Design review: a nanobody against the molybdopterin synthase sulfur carrier subunit of Acetobacter peroxydans

Target, molybdopterin synthase sulfur carrier subunit (the chain shown may be one domain): MTVTVLYFAALRERIGCESQMLDIPPEGLAVSDLLARLGAADAHTATALAEEPRLRVAVNHTLCAMHDLVRPGDEVAVFPPMTGG
Starting binder, a 125-residue nanobody: QVQLVESGGGVVQTGDSLMLSCTVSGHTFEDKTEGWFRQTPRKQREFVAAIITDHGTKIYGNSVKGRFTVSRDNAKNMVYLRMNSLKPEDTAVYFCAVSDEASISLLDEGDADYWGQGTQVTVSS

This is the structural model for those sequences.
Amino acid sequence: MTVTVLYFAALRERIGCESQMLDIPPEGLAVSDLLARLGAADAHTATALAEEPRLRVAVNHTLCAMHDLVRPGDEVAVFPPMTGG
Amino acid sequence: QVQLVESGGGVVQTGDSLMLSCTVSGHTFEDKTEGWFRQTPRKQREFVAAIITDHGTKIYGNSVKGRFTVSRDNAKNMVYLRMNSLKPEDTAVYFCAVSDEASISLLDEGDADYWGQGTQVTVSS
Repeated sequence: MTVTVLYFAALRERIGCESQMLDIPPEGLAVSDLLARLGAADAHTATALAEEPRLRVAVNHTLCAMHDLVRPGDEVAVFPPMTGG
Repeated sequence: QVQLVESGGGVVQTGDSLMLSCTVSGHTFEDKTEGWFRQTPRKQREFVAAIITDHGTKIYGNSVKGRFTVSRDNAKNMVYLRMNSLKPEDTAVYFCAVSDEASISLLDEGDADYWGQGTQVTVSS
């Protein structure tokens, strides 16, 4: 079962694509686990995500927390954080 | 100088709809992100909705998903927030916000470069 992952802003540029598909379990998984799986699936993506320690994630256009559940068929948007402070 | 002016707030009842408007004036760069935040007496400013410059993607806070819609009219330089199925919990001062940088997503209050003065929305039970 798959989800569609969309990358925005600096992440899109660093990863080199707008979107990708990712296989996930039928029962879904947490946002944090999804991010880890994206990095495990592609070393280039892992590097880009590691450079953004405080990513923001939206699921089906709703801003989510790291513990929120992602289910098959969802659209997952990943945004870089606000730079420093 | 960029200025934001909200309007359309008021007192409504639970279940009602309301549309807020934000007029953006002054010198601005193209490809900006615009959005809405709200403030209740007990909490910090809460993210409500944003239109991300990149592709015009719309993102909503969890508390308003399925009920609120953000939009804009580039010709009029205006941003709108349509609020449906209002609840007492939506009672707040609503602020329009803009990020001056195209790469900023405007998902946290720290991302905003400009703020409006706010408009009060009160939802009676």

Residues were numbered sequentially along each chain as shown, so the nanobody numbers do not follow an antibody scheme. The target is a small protein that carries sulfur for the synthesis of the molybdenum cofactor. All the structures and binding effects below were computed; none was measured.

The starting nanobody covered a mixed surface. At its center, Ile59 of CDR2 lay against target Ala58, His61, Leu63 and Phe79, a largely greasy patch. Leu107 of CDR3 sat nearby on target Arg56, Leu63 and Phe79. Charge framed this core: binder Asp54 formed a salt bridge with target Arg12, and binder Asp108 formed one with target Arg56. His55 also hydrogen-bonded to Arg12, Thr57 touched target Phe8, and Asp111 touched target Met82. The backbones of binder Lys58 and Tyr60 hydrogen-bonded to the target's His61 loop, while framework residues Phe47, Asn62 and Lys65 filled in around target Leu63 and Thr62. Each mutant below was compared with the reference, meaning the best design up to that point.

1. If threonine 57 to glutamate was applied to the binder, binding was predicted to go down, and the reference stayed as it was. Thr57, in CDR2, had rested on target Phe8. Glu57 kept that contact and added a hydrogen bond to target His61, but its negative charge came close to target Glu75. Repulsion between the two acids probably outweighed the new bond.

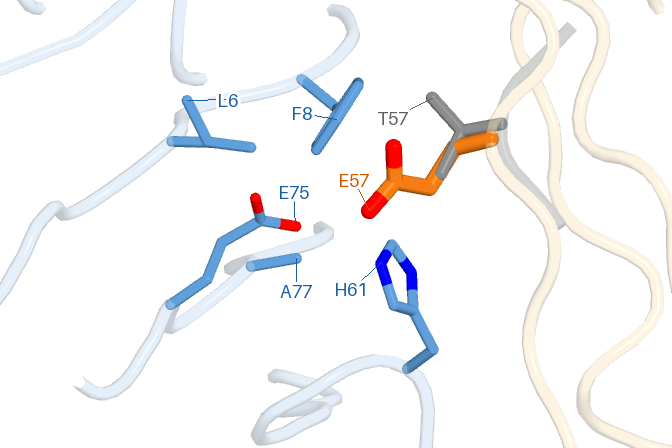
Close-up of threonine 57 to glutamate, with the old side chain in gray, the new one in orange and target residues including Phe8, His61 and Glu75 in blue. Throughout, dashed lines are the polar contacts of just the one model drawn; the text counts only contacts that most of the models share.

2. Here aspartate 54 to arginine and aspartate 111 to glycine sharply lowered predicted binding, and the reference was kept. Asp54 had paired with target Arg12 and touched Phe8; Asp111, in CDR3, had touched target Met82. The model gave no reliable arrangement for the mutant, so its new contacts could not be read. An arginine facing Arg12 would be expected to repel it, but the two mutations were not separated.

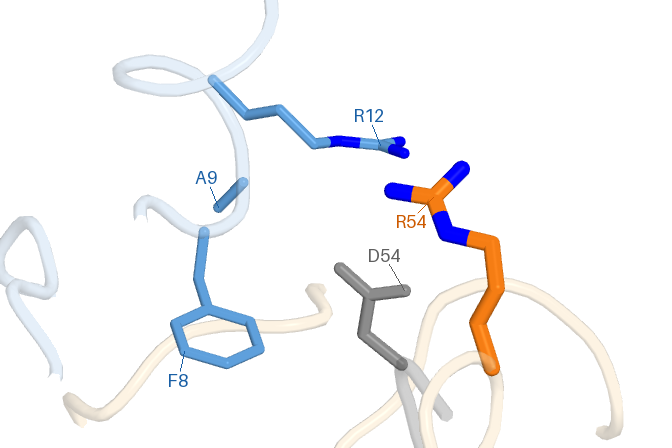
Close-up of aspartate 54 to arginine near target Phe8, Ala9 and Arg12.

3. Flag on serine 103 to aspartate, isoleucine 104 to tyrosine and serine 105 to valine: possible affinity gain, by prediction, and this mutant became the reference. All three sit in CDR3. Ser103 had made only slight contact with target Ala9, and Ile104 had no steady partner. Asp103 formed a salt bridge with target Arg12 and its side chain hydrogen-bonded to the backbone of Ala9. Tyr104 spread over target Ala9, Pro80, Pro81 and Met82, while Val105 stayed on Phe79 as Ser105 had. Asp54 lost its own salt bridge with Arg12. The added charge pairing and aromatic contact plausibly helped, though the shares of the three were not resolved.

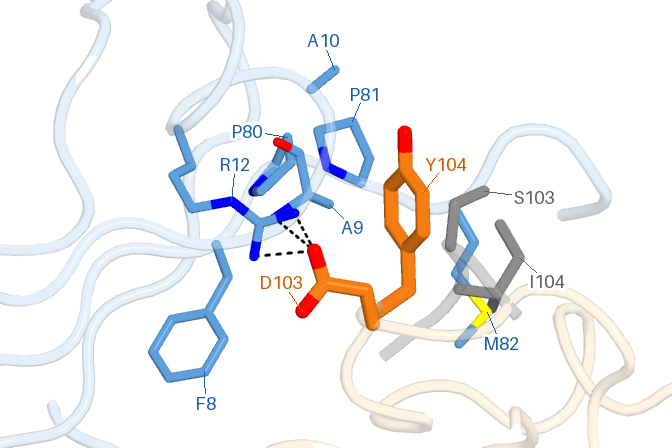
Close-up of isoleucine 104 to tyrosine and serine 103 to aspartate near target Ala9, Arg12, Pro80, Pro81 and Met82.

4. If leucine 107 to arginine was applied to the binder, binding was predicted to go down by a wide margin, and the reference did not change. Leu107 had lain on target Arg56 and Leu63. No dependable pose emerged for Arg107. A positive charge beside Arg56, in place of a greasy side chain, was the likely problem.

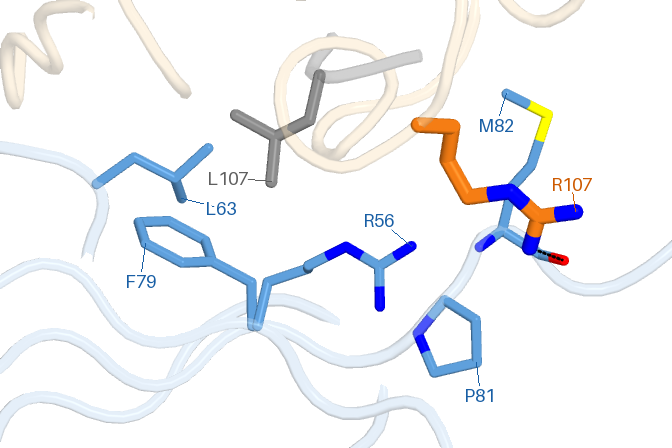
Close-up of leucine 107 to arginine near target Arg56, Leu63 and Phe79.

5. Here lysine 58 to arginine, tyrosine 104 to glutamate and aspartate 108 to asparagine lowered predicted binding, and the reference was retained. Position 58 kept its backbone hydrogen bond to target His61. Asn108 held target Arg56 by a hydrogen bond where Asp108 had formed a salt bridge. Glu104 lost all of Tyr104's contacts with Ala9, Pro80, Pro81 and Met82. Losing that aromatic surface may have cost the most, but the trio did not isolate it.

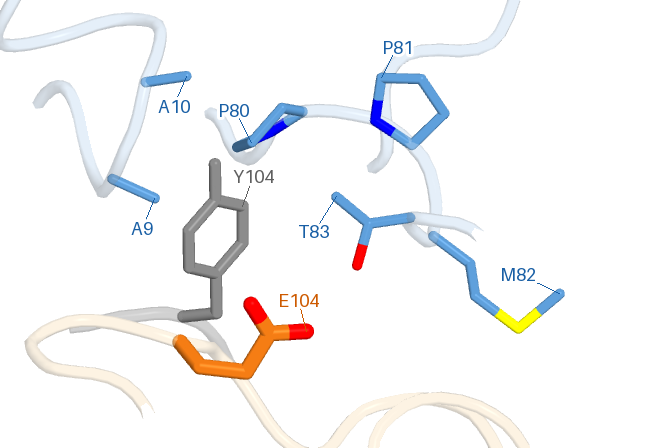
Close-up of tyrosine 104 to glutamate near target Ala9, Pro80, Pro81 and Met82.

6. Flag on isoleucine 59 to methionine: possible affinity loss, predicted to be large, and the reference stood. Ile59 had touched target Ala58, His61, Leu63 and Phe79. The mutant's placement was too uncertain to show what Met59 did instead. Methionine is also greasy, so hydrophobic character alone did not account for the result; side-chain shape may have mattered.

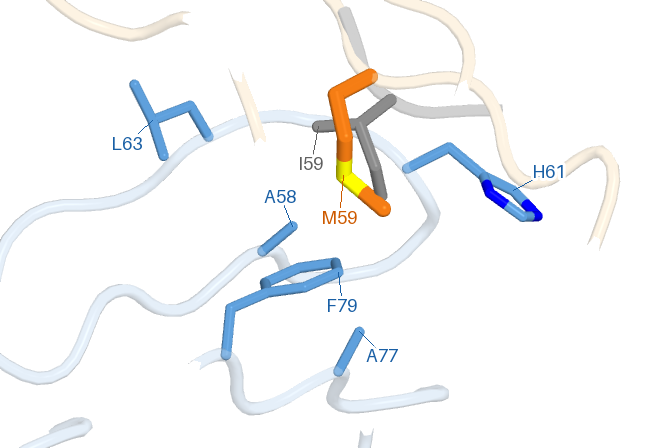
Close-up of isoleucine 59 to methionine near target Ala58, His61, Leu63 and Phe79.

7. If isoleucine 59 to aspartate, leucine 107 to valine and aspartate 111 to asparagine were applied to the binder, binding was predicted to go down steeply, and the reference was left alone. Ile59 and Leu107 had both covered target Leu63, and Asp111 had touched Met82. The mutant had no trustworthy pose. A charged Asp59 would sit poorly among greasy neighbors, a likely contributor, although the three changes were not tested apart.

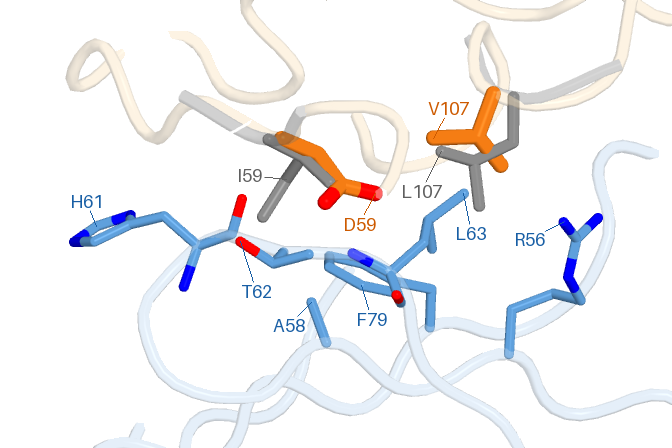
Close-up of isoleucine 59 to aspartate and leucine 107 to valine, the mutant laid onto the reference pose, near target Arg56, Ala58, Leu63 and Phe79.

8. Here glutamate 101 to aspartate, aspartate 103 to glutamate and aspartate 108 to asparagine kept predicted binding about steady, and the reference was not replaced. Glu101 had touched target Met82 and hydrogen-bonded to Thr83; Asp101 did neither. Glu103 lost the salt bridge with target Arg12 and brushed Ala9, Ala10 and Pro80. Asn108 gave up the Arg56 salt bridge for contact with Met82. The contacts did not explain why so much lost pairing cost so little.

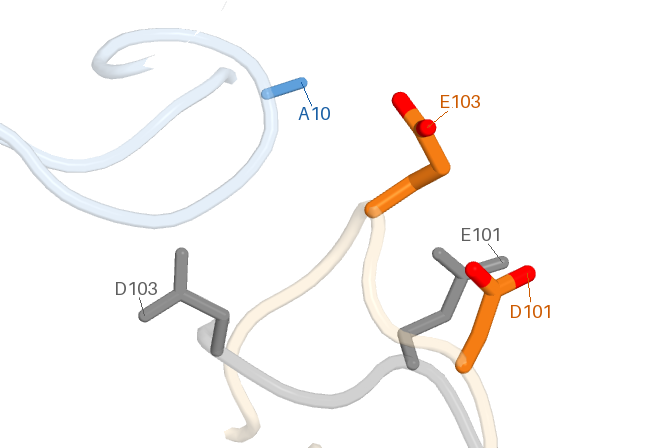
Close-up of aspartate 103 to glutamate and glutamate 101 to aspartate, the reference binder laid onto the mutant pose, near target Ala10.

9. Flag on isoleucine 59 to leucine: possible affinity loss, predicted to be large, and the reference remained in place. Ile59 again started on Ala58, His61, Leu63 and Phe79 of the target, and the model could not place the mutant with confidence. Leucine has the same atoms as isoleucine but branches one carbon farther out, so the site seemed sensitive to shape.

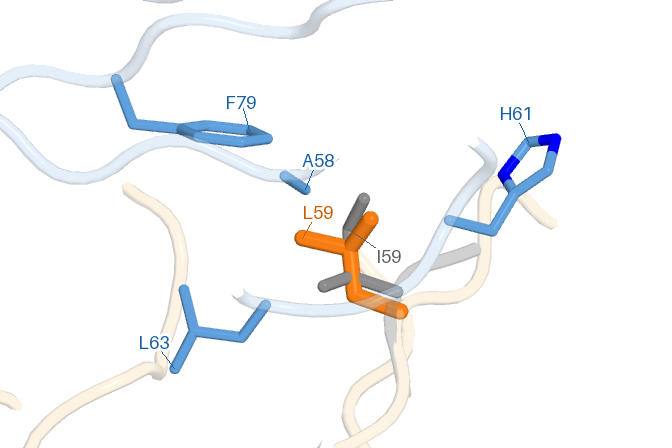
Close-up of isoleucine 59 to leucine near target Ala58, His61, Leu63 and Phe79.

10. If isoleucine 59 to threonine was applied to the binder, binding was predicted to go far down, and the reference was unchanged. Threonine branches at the same carbon as isoleucine but is smaller and carries a hydroxyl. Thr59 had no settled position against the four target residues that Ile59 had covered. The loss of greasy surface was a reasonable explanation.

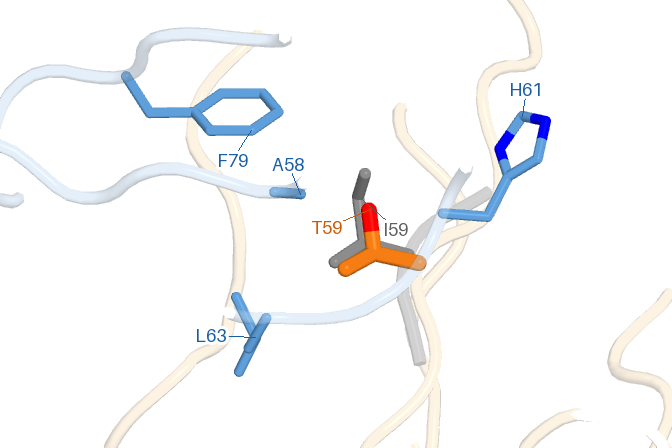
Close-up of isoleucine 59 to threonine near target Ala58, His61, Leu63 and Phe79.

11. Here glycine 110 to proline kept predicted binding about steady, and the reference was carried on as before. Residue 110, in CDR3, had no steady contact with the target either as glycine or as proline. That absence fits the flat result.

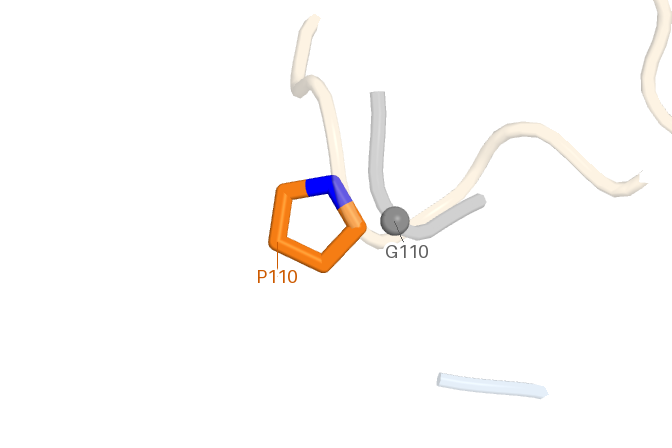
Close-up of glycine 110 to proline, with no target residue close enough to be drawn.

12. Flag on histidine 55 to arginine and serine 99 to glutamine: possible affinity gain, by prediction, and this mutant became the new reference. His55, in CDR2, had touched target Phe8 and hydrogen-bonded to Arg12. Arg55 stayed on Phe8, formed a salt bridge with target Glu18, and used its side chain to hydrogen-bond to the backbones of Tyr7 and Glu18, despite lying near the like-charged Arg12. In CDR3, Ser99's contact with Met82 was lost and Gln99 found no steady partner. Asp54 regained its salt bridge with Arg12. The new pairing with Glu18 was the likelier source of the gain, but the mutations were not separated.

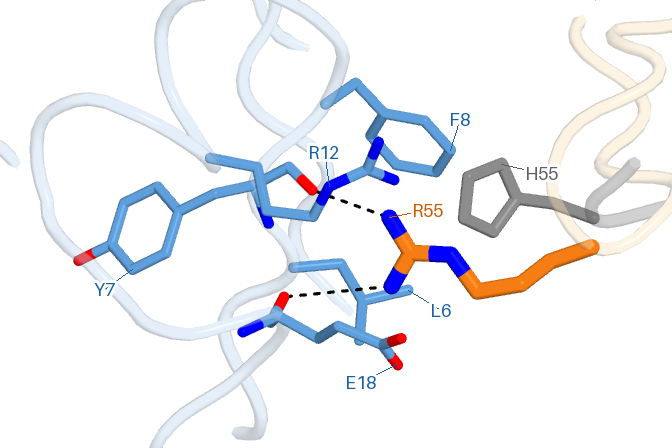
Close-up of histidine 55 to arginine near target Tyr7, Phe8, Arg12 and Glu18.

13. If threonine 57 to methionine was applied to the binder, binding was predicted to go up by a wide margin, and this mutant became the reference. Thr57 had touched only target Phe8. Met57 covered both Phe8 and His61, and Asp54 now also rested on Phe8, though close to the like-charged Glu18. Methionine's longer, greasy side chain probably suited this part of the target better.

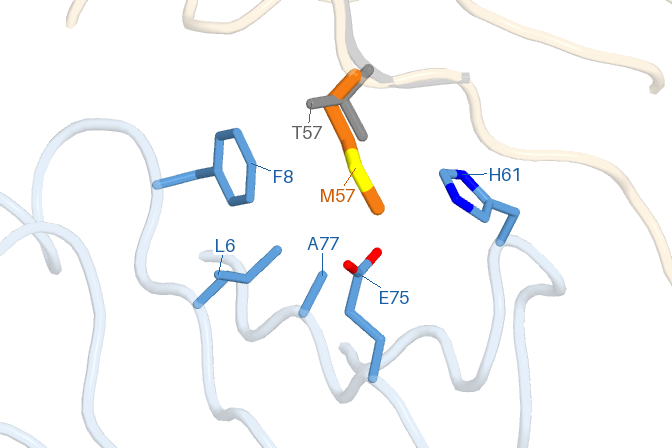
Close-up of threonine 57 to methionine near target Phe8, His61 and Glu75.

14. Here isoleucine 59 to tyrosine and glycine 110 to tryptophan greatly lowered predicted binding, and the reference was kept. Tyr59 held on to target Ala58 and Phe79 and added Phe8, His61 and Ala77, but lost Leu63. Trp110 covered Met82, and its backbone hydrogen-bonded to Thr83. Met57 lost its contact with His61. The listed contacts did not explain so large a drop.

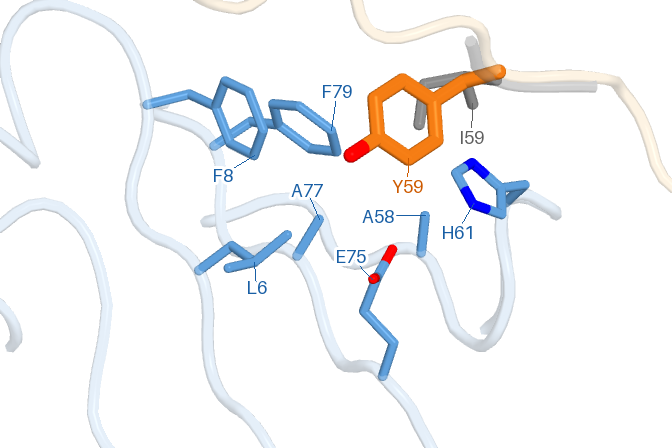
Close-up of isoleucine 59 to tyrosine near target Phe8, Ala58, His61, Ala77 and Phe79.

15. Flag on aspartate 103 to valine, tyrosine 104 to phenylalanine and aspartate 111 to alanine: possible affinity loss, by prediction, and the reference held. Position 103 kept a backbone-to-backbone hydrogen bond with target Ala10. Phe104 kept Tyr104's contact with Thr83 and added Met82. Asp111 had formed a salt bridge with Arg56 and hydrogen bonds with Thr83; Ala111 retained only the contact with Met82. Those lost polar links may have driven the decline, but the trio left this open.

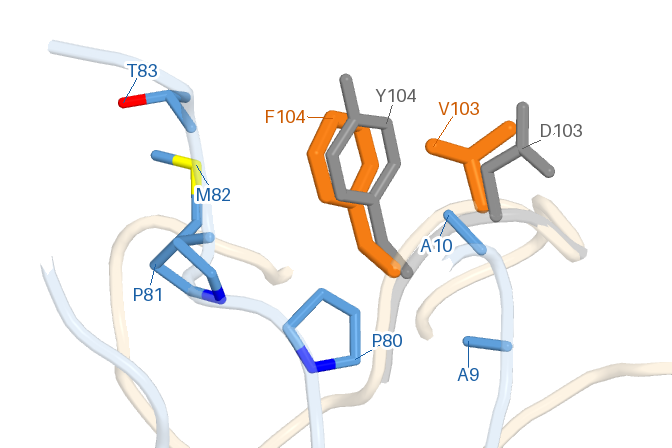
Close-up of tyrosine 104 to phenylalanine and aspartate 103 to valine near target Ala10, Met82 and Thr83.

16. If aspartate 103 to leucine was applied to the binder, binding was predicted to stay about flat, and the reference was not updated. Leu103 kept both the backbone-to-backbone hydrogen bond with target Ala10 and the contact with that residue. With the main link made by backbone, the side chain's identity probably mattered little.

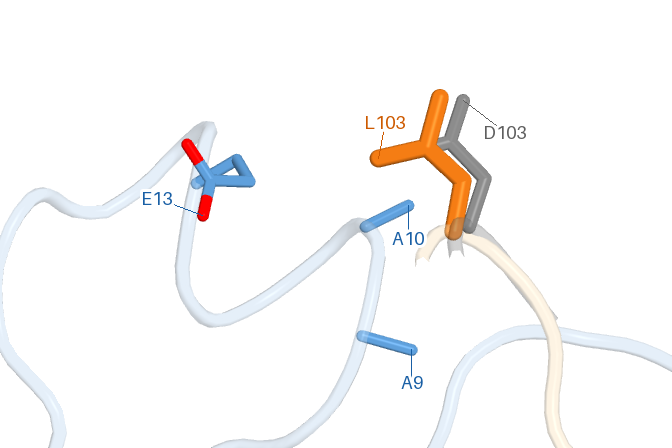
Close-up of aspartate 103 to leucine near target Ala9, Ala10 and Glu13.

17. Here arginine 55 to histidine, lysine 58 to glycine and alanine 102 to isoleucine strongly lowered predicted binding, and the reference was preserved. His55 kept only target Phe8, losing the salt bridge with Glu18 and the hydrogen bonds to the backbones of Tyr7 and Glu18. Gly58 still made its backbone bond to His61, and Ile102 only grazed Ala9. Asp111 also lost its salt bridge with Arg56. Loss of the arginine's charge pairing was a likely factor, not an isolated one.

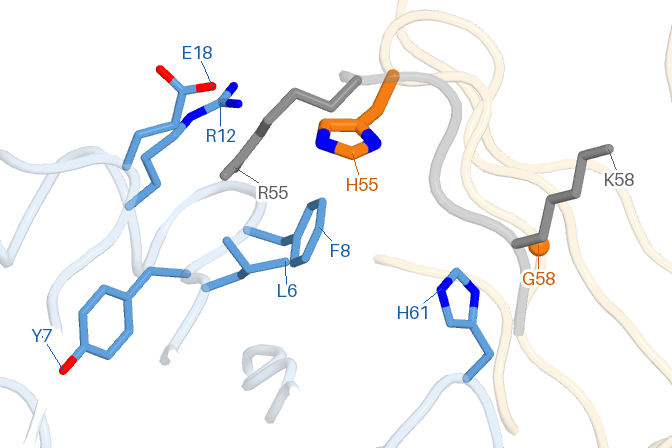
Close-up of arginine 55 to histidine and lysine 58 to glycine near target Tyr7, Phe8, Glu18 and His61.

18. Flag on isoleucine 52 to phenylalanine, tyrosine 104 to tryptophan and aspartate 108 to lysine: possible affinity loss, by prediction, and the reference stayed put. Phe52, in CDR2, kept target Phe79 but lost Phe8. Trp104 kept Thr83 and gained Pro80 and Met82. Lys108 gave up the salt bridge with Arg56 and came near the like-charged target Arg54. That reversal of charge may have outweighed Trp104's extra contacts, though the mutations were not tested singly.

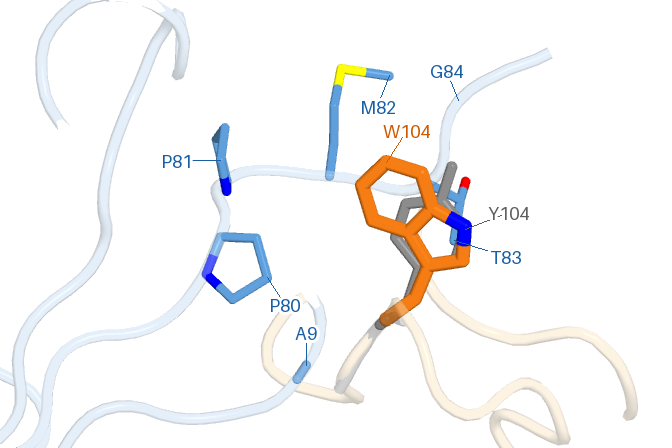
Close-up of tyrosine 104 to tryptophan near target Pro80, Met82 and Thr83.

19. If methionine 57 to tyrosine, isoleucine 59 to aspartate and alanine 102 to tryptophan were applied to the binder, binding was predicted to go down severely, and the reference was retained. Met57 had covered target Phe8 and His61, Ile59 had covered Ala58, Leu63 and Phe79, and Ala102 had made only faint contact. None of the replacements could be placed reliably. A charge at position 59, against greasy residues, was a plausible cause, but Tyr57 and Trp102 could not be judged separately.

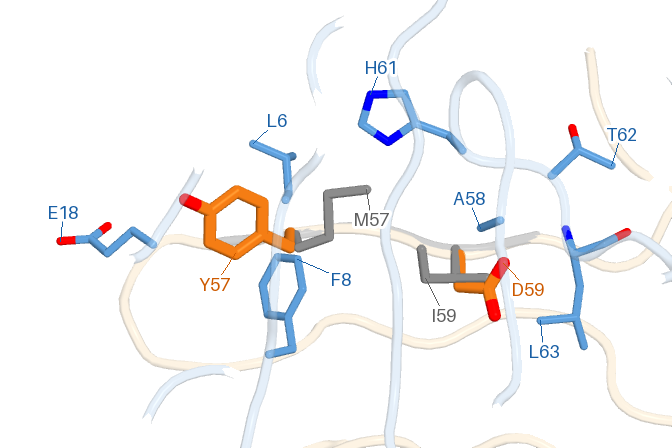
Close-up of methionine 57 to tyrosine and isoleucine 59 to aspartate, the mutant laid onto the reference pose, near target Phe8, Ala58, His61 and Leu63.

The overall best was therefore mutant 13, predicted to bind far better than the starting nanobody. It carried arginine 55, methionine 57, glutamine 99, aspartate 103, tyrosine 104 and valine 105.

Final design: QVQLVESGGGVVQTGDSLMLSCTVSGHTFEDKTEGWFRQTPRKQREFVAAIITDRGMKIYGNSVKGRFTVSRDNAKNMVYLRMNSLKPEDTAVYFCAVQDEADYVLLDEGDADYWGQGTQVTVSS

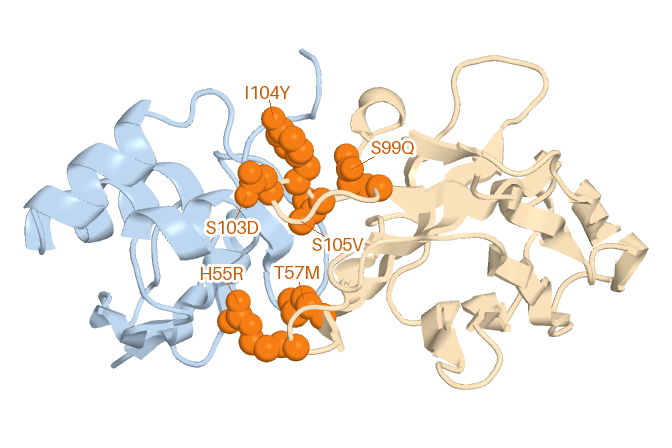
The whole final complex, with the target in pale blue, the binder in pale orange and the side chains that differ from the start as orange spheres.

What this target wants from a binder, as far as the predictions go, is a precisely shaped greasy center with charges matched around it. They favor isoleucine at position 59, against target Ala58, Leu63 and Phe79. Methionine, leucine and threonine each brought a large predicted loss alone, as did aspartate and tyrosine in combinations. Leucine is favored at 107; arginine there was strongly disfavored, while valine was tried only in company. At 57, the predictions favor methionine across Phe8 and His61 and disfavor glutamate near Glu75.

Around that center, acids suit the target's arginines: Asp54 faces Arg12, and Asp108 and Asp111 face Arg56. Every replacement of Asp54 or Asp111 came in a losing combination, so their individual value is likely but unproven. Asparagine at 108 appeared in both a losing and a neutral mutant; lysine is best avoided on charge grounds. Arginine at 55, opposite Glu18, is favored by a gain and by a large loss on its removal, both in combinations.

Tyrosine at 104 is a sensible default, since glutamate, phenylalanine and tryptophan appeared only in losing groups. Position 103 looks more tolerant: leucine was neutral alone, and glutamate was neutral in a trio. Proline at 110 was neutral too. Lys58 contributes through its backbone, so its side chain may offer some freedom, though no mutation there was tested alone. Phe47, Tyr60, Asn62 and Lys65 also touch the target but were never varied, and the predictions give no advice on replacing them.